An exposed sheet of protein strands poses a chemical problem: oily side chains lie beside polar ones and open backbone edges, and a binder has to cover the first without stranding the others away from water. Such a site was on offer here, on a Tat pathway signal sequence domain protein from Ascidiaceihabitans. The binder was a 66-residue minibinder with three helices.

Target sequence: MQPMRHIFCVLTGLAALWGAAGSAGTTKGILMELNAADLVGEACRVTFVVTNQTDTPVDKAIYETVLFSEKGSVLMLTLFDFGALPTGVPRVRQFQVSDTSCSRIGMVLINGANTCTVAGDQNEICGSGLGTSSRIDIELKG

Starting binder: QEEEEFPASFNLQMRKYMSKMTKEQLEDMQKILKKQKSQPNISDRLRRMIEYMESRVKAALARKSQ

Predicted structure:
């Protein structure tokens, strides 16, 4: 069903190049960027920008995450609820991690989707092809 | 409730990270998970995720014993 999408990407690449020689930004998945981490009191508020680059709107996306220290020990497990992810619309979501300061967090691992609802049913789209990046010193993997 | 929570990809990702951990790191993780599970306002969803991860840590520790 989806092989025809590759033809569209090739045909339209002529007029508007997707960045320079790097083609990683043309993937058809959900892109999750760790955008900021701010100390709020004794907690760390993490900010994500999530863009659903697929053709499929997601009604609810909840991700299972593991926070690791800079030394590689597990700090905690948590759930990040991004809510709905409409196609093509970047969503900004913030989460307060109250048991850990920002300076202790070395990496956020997206372990998988706990919930990924598309038209009332679970779907693999939230985990399949997930792209992760970070604008800050905390790594985002998944 | 247990059946709906953990896709196969979830096991694969954490298994890779746990294979690199020392026995001491896995034991520390076990303590952290127990502490989180005991918090009074924990959601059912997070508690079930933690319980599943506890079982994975126990299996990883058993492998370190061999």
């Amino acid at each position: 069903m989806q092989p025809m999408r590759h033809i569209f990407c090739v045909l339209t690449g002529l007029a508007a190049l997707w960045g320079a020689a790097g083609s990683a930004g043309t993937t058809k998945g959900i892109l999750m960027e760790l955008n900021a981490a701010d100390l709020v009191g004794e907690a760390c508020r993490v900010t994500f920008v999530v863009t659903n680059q697929t053709d499929t709107p997601v009604d609810k996306a909840i991700y299972e995450t593991v926070l690791f220290s800079e030394k590689g020990s597990v700090l905690m497990l948590t759930l990040f609820d991004f809510g709905a992810l409409p196609t093509g619309v970047p969503r900004v979501r913030q989460f307060q991690v109250s048991d850990t300061s920002c300076s202790r967090i070395g990496m956020v691992l997206i372990n998988g989707a706990n919930t990924c609802t598309v038209a009332g049913d679970q779907n693999e789209i939230c985990g399949s092809g997930l792209g992760t990046s970070s604008r800050i010193d905390i790594e985002l993997k998944g | 409730q247990e059946e709906e929570e953990f896709p196969a990809s979830f096991n694969l990702q954490m298994r890779k990270y746990m294979s690199k951990m020392t026995k001491e790191q896995l034991e520390d993780m076990q303590k952290i998970l127990k502490k989180q599970k005991s918090q009074p306002n924990i959601s059912d969803r997070l508690r079930r995720m933690i319980e599943y991860m506890e079982s994975r840590v126990k299996a990883a520790l058993a492998r370190k014993s061999q």

All structures and binding effects described here were inferred by computation, not observed. Each trial made one swap in the template, meaning the best design so far, and was judged against it. Swaps always refer to the binder.

## Trial 1: L46Q

L46, in the binder's third helix, rested against target T78 and L79. Binding under L46Q was predicted to be severely impaired, and the template stayed. The variant could not be placed on the target with any confidence. Glutamine is close to leucine in size but ends in a polar amide, which was probably costly to bury beside a target leucine.

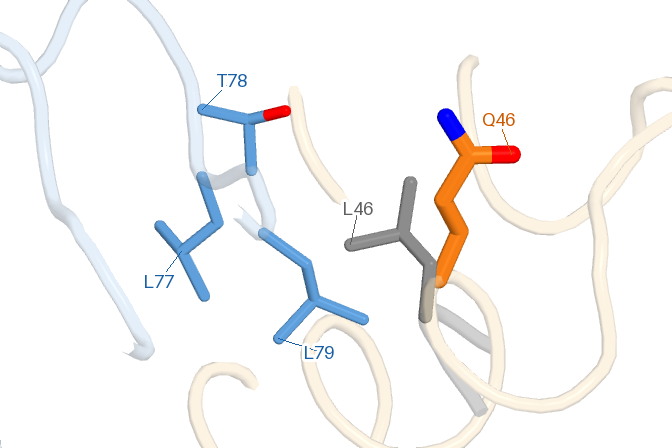
L46Q near target L77, T78 and L79, with the variant overlaid on the template's pose, the old side chain in gray, the new one in orange and target residues in blue. In every panel, a dashed line is a polar contact in that particular model; the text follows the consensus of the predictions, so the two can differ.

## Trial 2: I50L

I50, one turn further along that helix, only grazed target L77. The I50L variant was modelled as roughly on par with the template and was not kept. Leucine grazed L77 too, while binder M49 picked up target T78. Moving a branch within an oily side chain apparently mattered little at so light a contact.

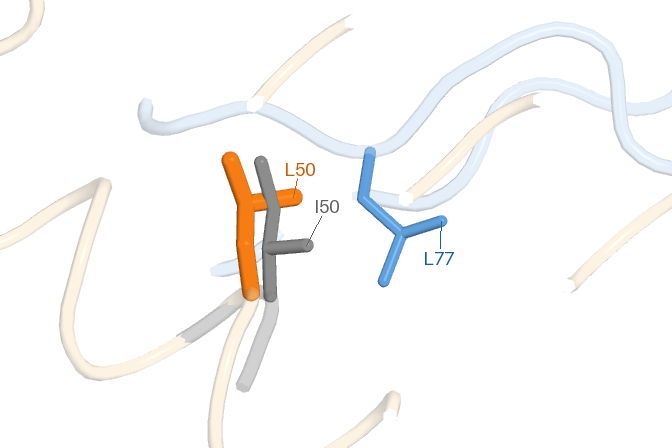
I50L beside target L77.

## Trial 3: L33W

L33, in the second helix, also lay against target L77. Put simply, L33W was predicted to make the binder stick far less tightly, and it was discarded. No trustworthy bound arrangement emerged. Tryptophan is hydrophobic too, but its rigid double ring may have been too large for the space between helix and strand.

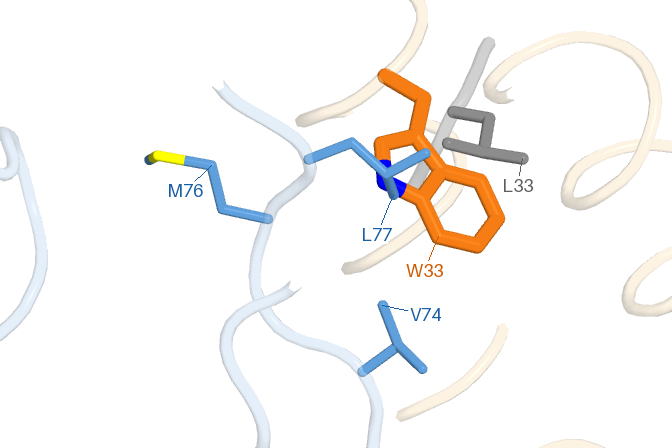
L33W with target V74, M76 and L77.

## Trial 4: F10Q

F10, in the loop before the first helix, leaned on target N111. The computed outcome of F10Q was a gain in binding, and this variant became the template.

Glutamine only brushed target N111, G112 and A113, so the contacts alone did not explain the gain. Possibly an amide, comfortable in water, suited this polar patch better than a greasy ring.

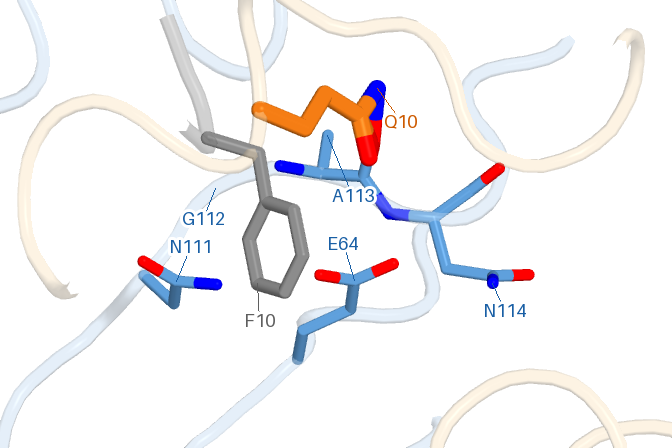
F10Q with target E64, N111, G112, A113 and N114.

## Trial 5: L46Q

L46Q was tried again, now alongside Q10, with L46 still nestled against target T78 and L79. The swap was a large predicted loss for binding and was dropped. Once more the model found no dependable placement. The same result in a second background strengthened the inference that this position needed a nonpolar side chain.

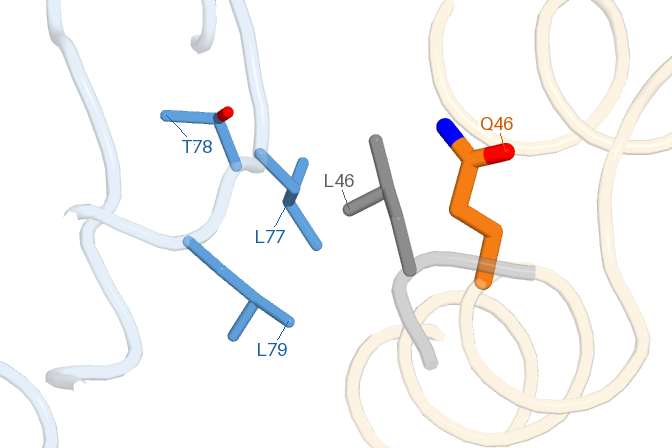
L46Q with target L77, T78 and L79.

## Trial 6: M49E

M49, in the third helix, spanned target E64, L77 and L79. Predicted binding was impaired under M49E, so methionine stayed.

The binder settled in a different pose, where E49 met target A84, P86 and R91 and formed salt bridges with R91 and R93. At the original site, its negative charge would have faced oily leucines and another glutamate, which plausibly drove the move. New salt bridges were no guarantee of a better design.

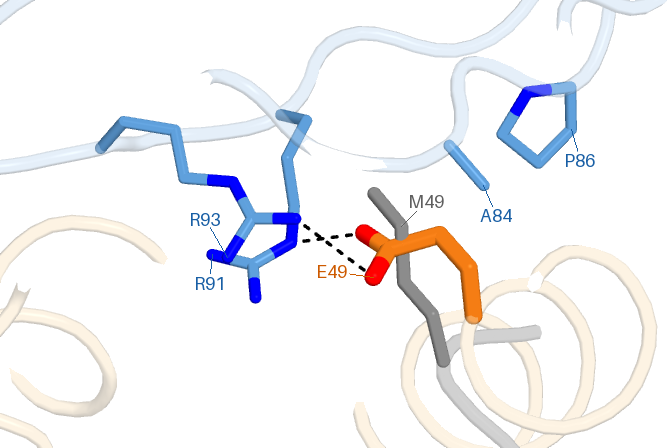
M49E with target A84, P86, R91 and R93, the template binder overlaid on the variant's pose.

## Trial 7: I32K

In this template, I32 of the second helix skimmed target V74, L75 and M76. The model put I32K about level with the template, which was retained. Lysine made a hydrogen bond to the backbone of target V74, and binder I50 closed onto target L77. Position 32 seemed exposed enough to accept a charge, though the added bond brought no clear benefit.

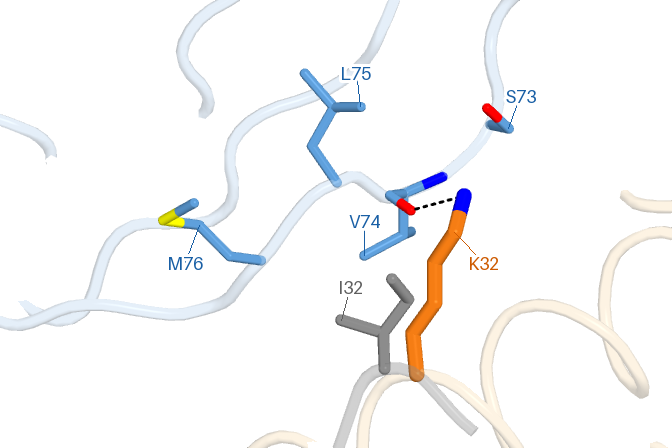
I32K with target S73, V74, L75 and M76.

## Trial 8: Y17T

Y17, in the first helix, covered target F68, M107 and L109. Y17T was expected to make the binder hold less tightly and was set aside. Threonine kept F68 but lost M107 and L109, and binder M14 came away from target V66. The shorter side chain probably left part of this hydrophobic patch uncovered.

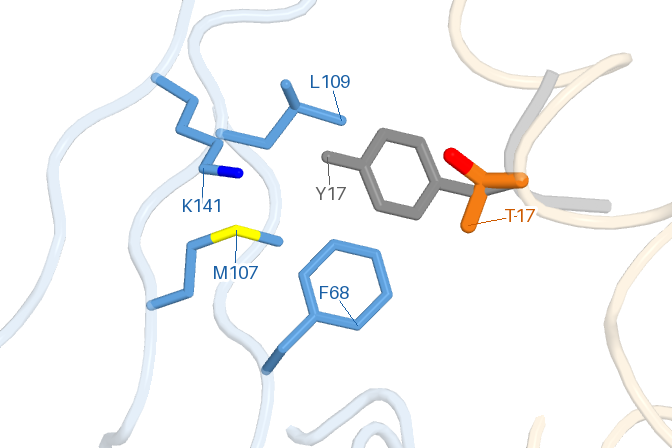
Y17T with target F68, M107, L109 and K141.

## Trial 9: M49F

M49F returned to the methionine lying across target E64, L77 and L79. The predicted outcome was a gain in binding, and F49 joined Q10 in the template.

Phenylalanine kept the same partners, while binder Q36 and I50 both gained packing against target L77. A stiffer nonpolar side chain may have fitted the leucines better than flexible methionine and helped its neighbours settle.

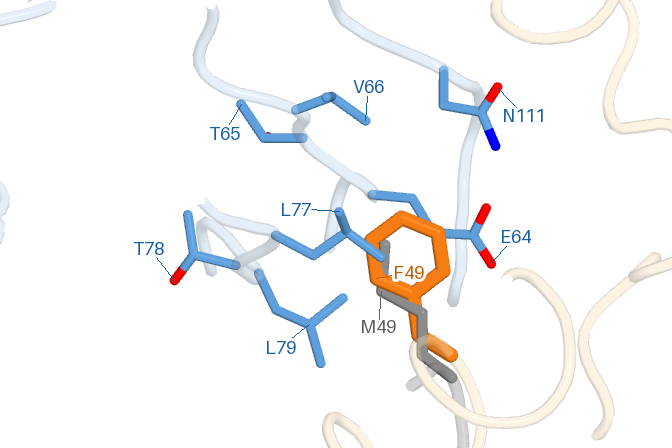
M49F with target E64, T65, V66, L77, T78, L79 and N111.

## Trial 10: E5D

E5, in the binder's opening loop, made only glancing contact with target N114 and Q122. E5D was computed to be binding-neutral and was not adopted. The shorter aspartate had no persistent target partner, which suggested that the original contacts had contributed little.

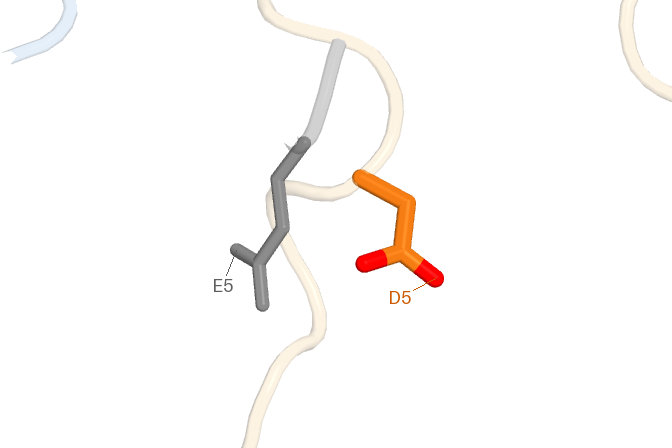
E5D, with the template binder overlaid on the variant's pose and no target residue near enough to draw.

## Trial 11: N11S

N11, just ahead of the first helix, lightly touched target N111. Modelled binding was preserved under N11S, and the template stood. Serine touched the same residue just as lightly, so either small polar side chain seemed adequate at this edge.

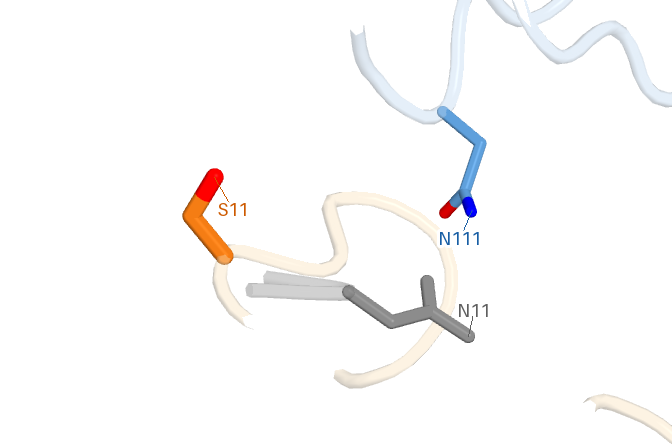
N11S beside target N111.

## Trial 12: E4A

E4, also in the opening loop, brushed target Q122. E4A was predicted to bind about as tightly as the template and was not carried forward. Alanine made no lasting target contact. Elsewhere, binder Q13 gained a backbone hydrogen bond with target N111, and binder M21 lost target F68. The charge at position 4 appeared dispensable.

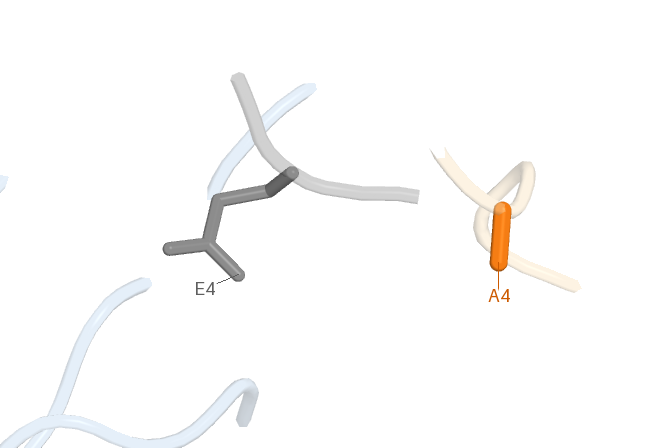
E4A, with the template binder overlaid on the variant's pose and no target residue within drawing range.

## Trial 13: F49G

F49G removed the ring that sat on target E64, L77 and L79. In the model, this made the binder stick less tightly, so phenylalanine remained.

Glycine scarcely reached E64 and L77, and binder L33, Q36 and I50 all lost their packing with target L77. A new hydrogen bond from binder Q10 to the backbone of target A113 did not compensate. The likely cause was a gap that loosened the surrounding cluster, perhaps worsened by glycine's tendency to weaken helices.

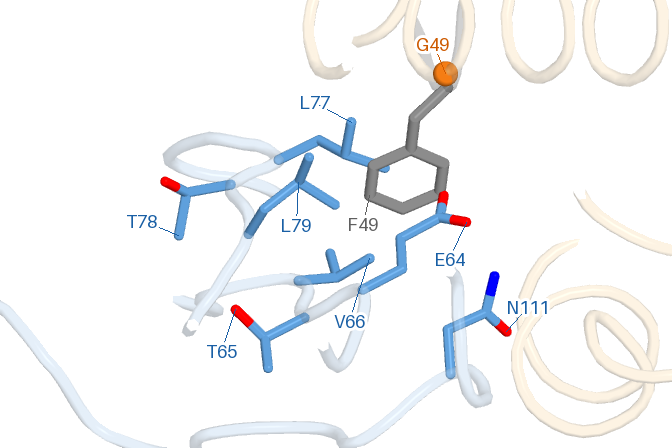
F49G with target E64, T65, V66, L77, T78, L79 and N111.

## Trial 14: Y17R

Y17R replaced the tyrosine lying over target F68, M107 and L109. The computed outcome was no real change in binding, and tyrosine stayed.

Arginine held F68 and M107 but not L109. Binder F49 gained target T65, while binder Q13 lost target N111 and G142, and binder M14 lost its backbone hydrogen bond with N111. Arginine's long carbon stem could plausibly stand in for the ring while its charge reached water. Together with the threonine result, this suggested that reach mattered more than aromaticity.

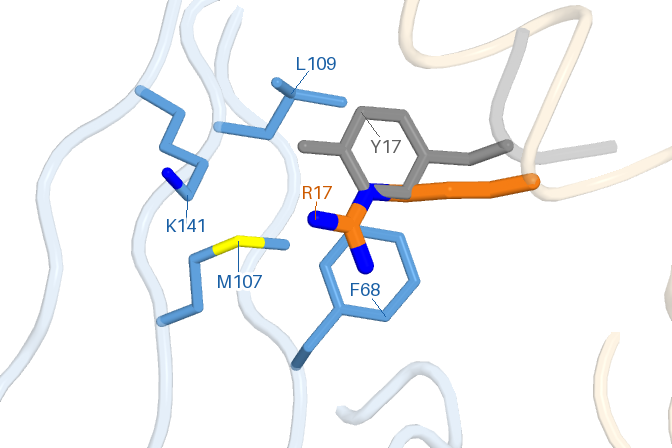
Y17R with target F68, M107, L109 and K141.

## Trial 15: F49V

F49V put a small branched side chain where phenylalanine met target E64, L77 and L79. The swap was predicted to be about neutral, and the template was unchanged.

Valine kept E64 and L77 but lost L79, and binder Q36 lost its packing with target L77. A ring was therefore not essential. Size alone could not explain the series either, since valine matched phenylalanine, which had beaten the longer methionine. A fairly rigid nonpolar group against L77 may have been enough.

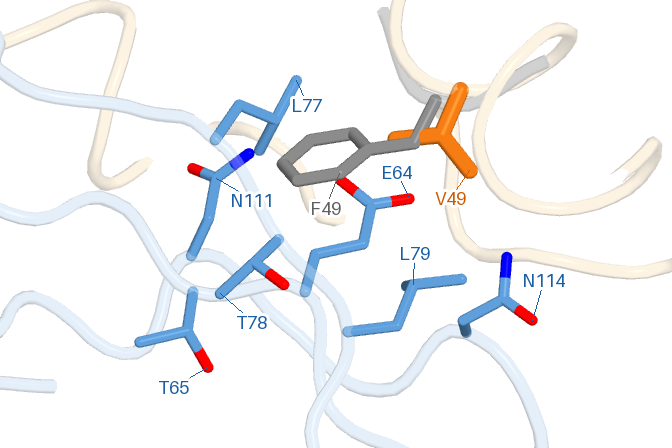
F49V with target E64, T65, L77, T78, L79, N111 and N114.

## Trial 16: F6S

F6, in the opening loop, rested on target N114 in this template. Predicted binding was essentially preserved under F6S, which was not kept. Serine found no stable partner on the target. As at position 10, a ring against an asparagine seemed to have offered little.

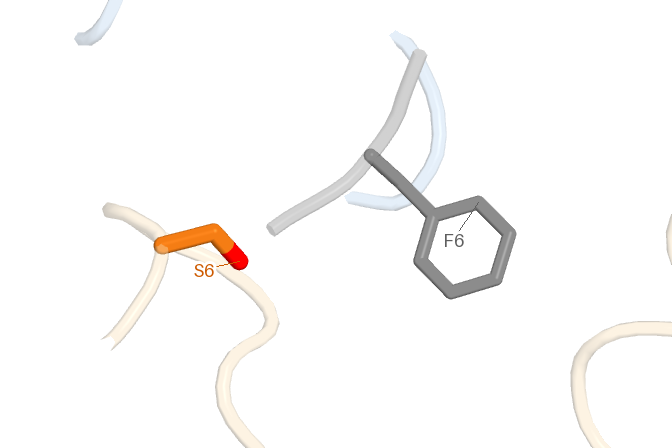
F6S, with the template binder overlaid on the variant's pose and no target residue close enough to show.

## Trial 17: M21L

M21, in the loop after the first helix, pressed against target F68. M21L was modelled as comparable to the template and was not adopted.

Leucine instead skimmed target G72, S73 and V74. Binder M14 traded target F68 for N111, and binder Q13 lost target N111 and G142. Meanwhile, binder Q25 gained a hydrogen bond to target S73, and binder I32 settled against target L75. These gains and losses may have roughly cancelled.

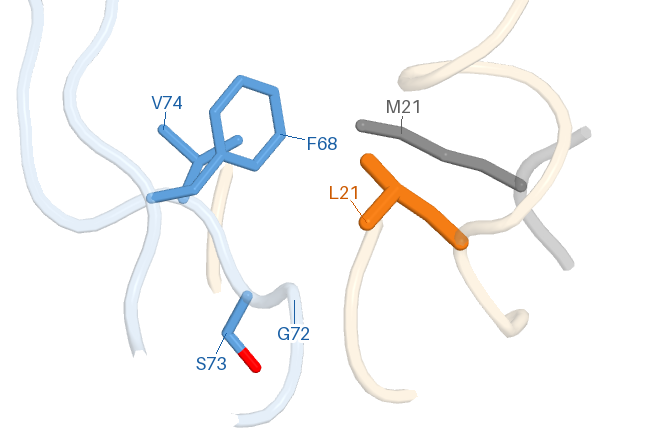
M21L with target F68, G72, S73 and V74.

## The resulting design

The best design carried F10Q and M49F. It was predicted to bind far better than the starting binder, with a confidently modelled interface.

Final binder: QEEEEFPASQNLQMRKYMSKMTKEQLEDMQKILKKQKSQPNISDRLRRFIEYMESRVKAALARKSQ

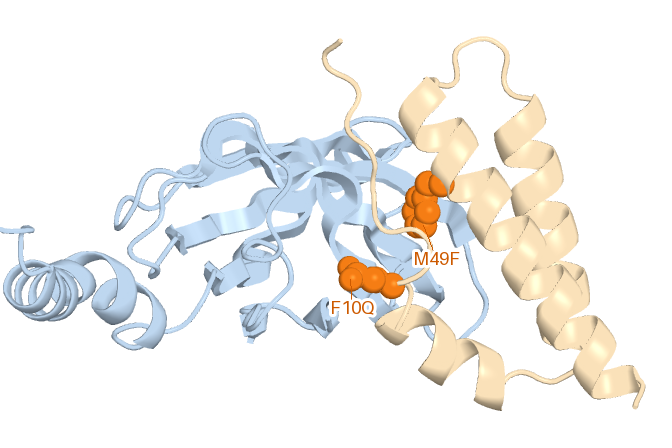
The whole final complex, with the target in pale blue, the binder in pale orange and the side chains changed by F10Q and M49F as orange spheres.

The predictions favored, above all, a close nonpolar fit over target L77, T78 and L79, supplied by binder L33, L46 and F49 with I50 and M53 alongside. Leucine suited positions 33 and 46, and phenylalanine or valine suited 49. A second patch, target F68, M107 and L109, favored a long side chain at binder position 17, either tyrosine or arginine.

Binder M14 helped cover that patch, Q36 hydrogen-bonded to the backbone of target L77, and R45 to target N114 and T115, although none of these was tested by a swap. Near target N111, glutamine was preferred to phenylalanine at position 10. Binder positions 4, 5, 6, 11, 21, 32 and 50 tolerated the swaps tried without clear gain.

The changes to avoid, according to the predictions, were a polar amide at 46, tryptophan's bulk at 33, a negative charge or a missing side chain at 49, and a short side chain at 17.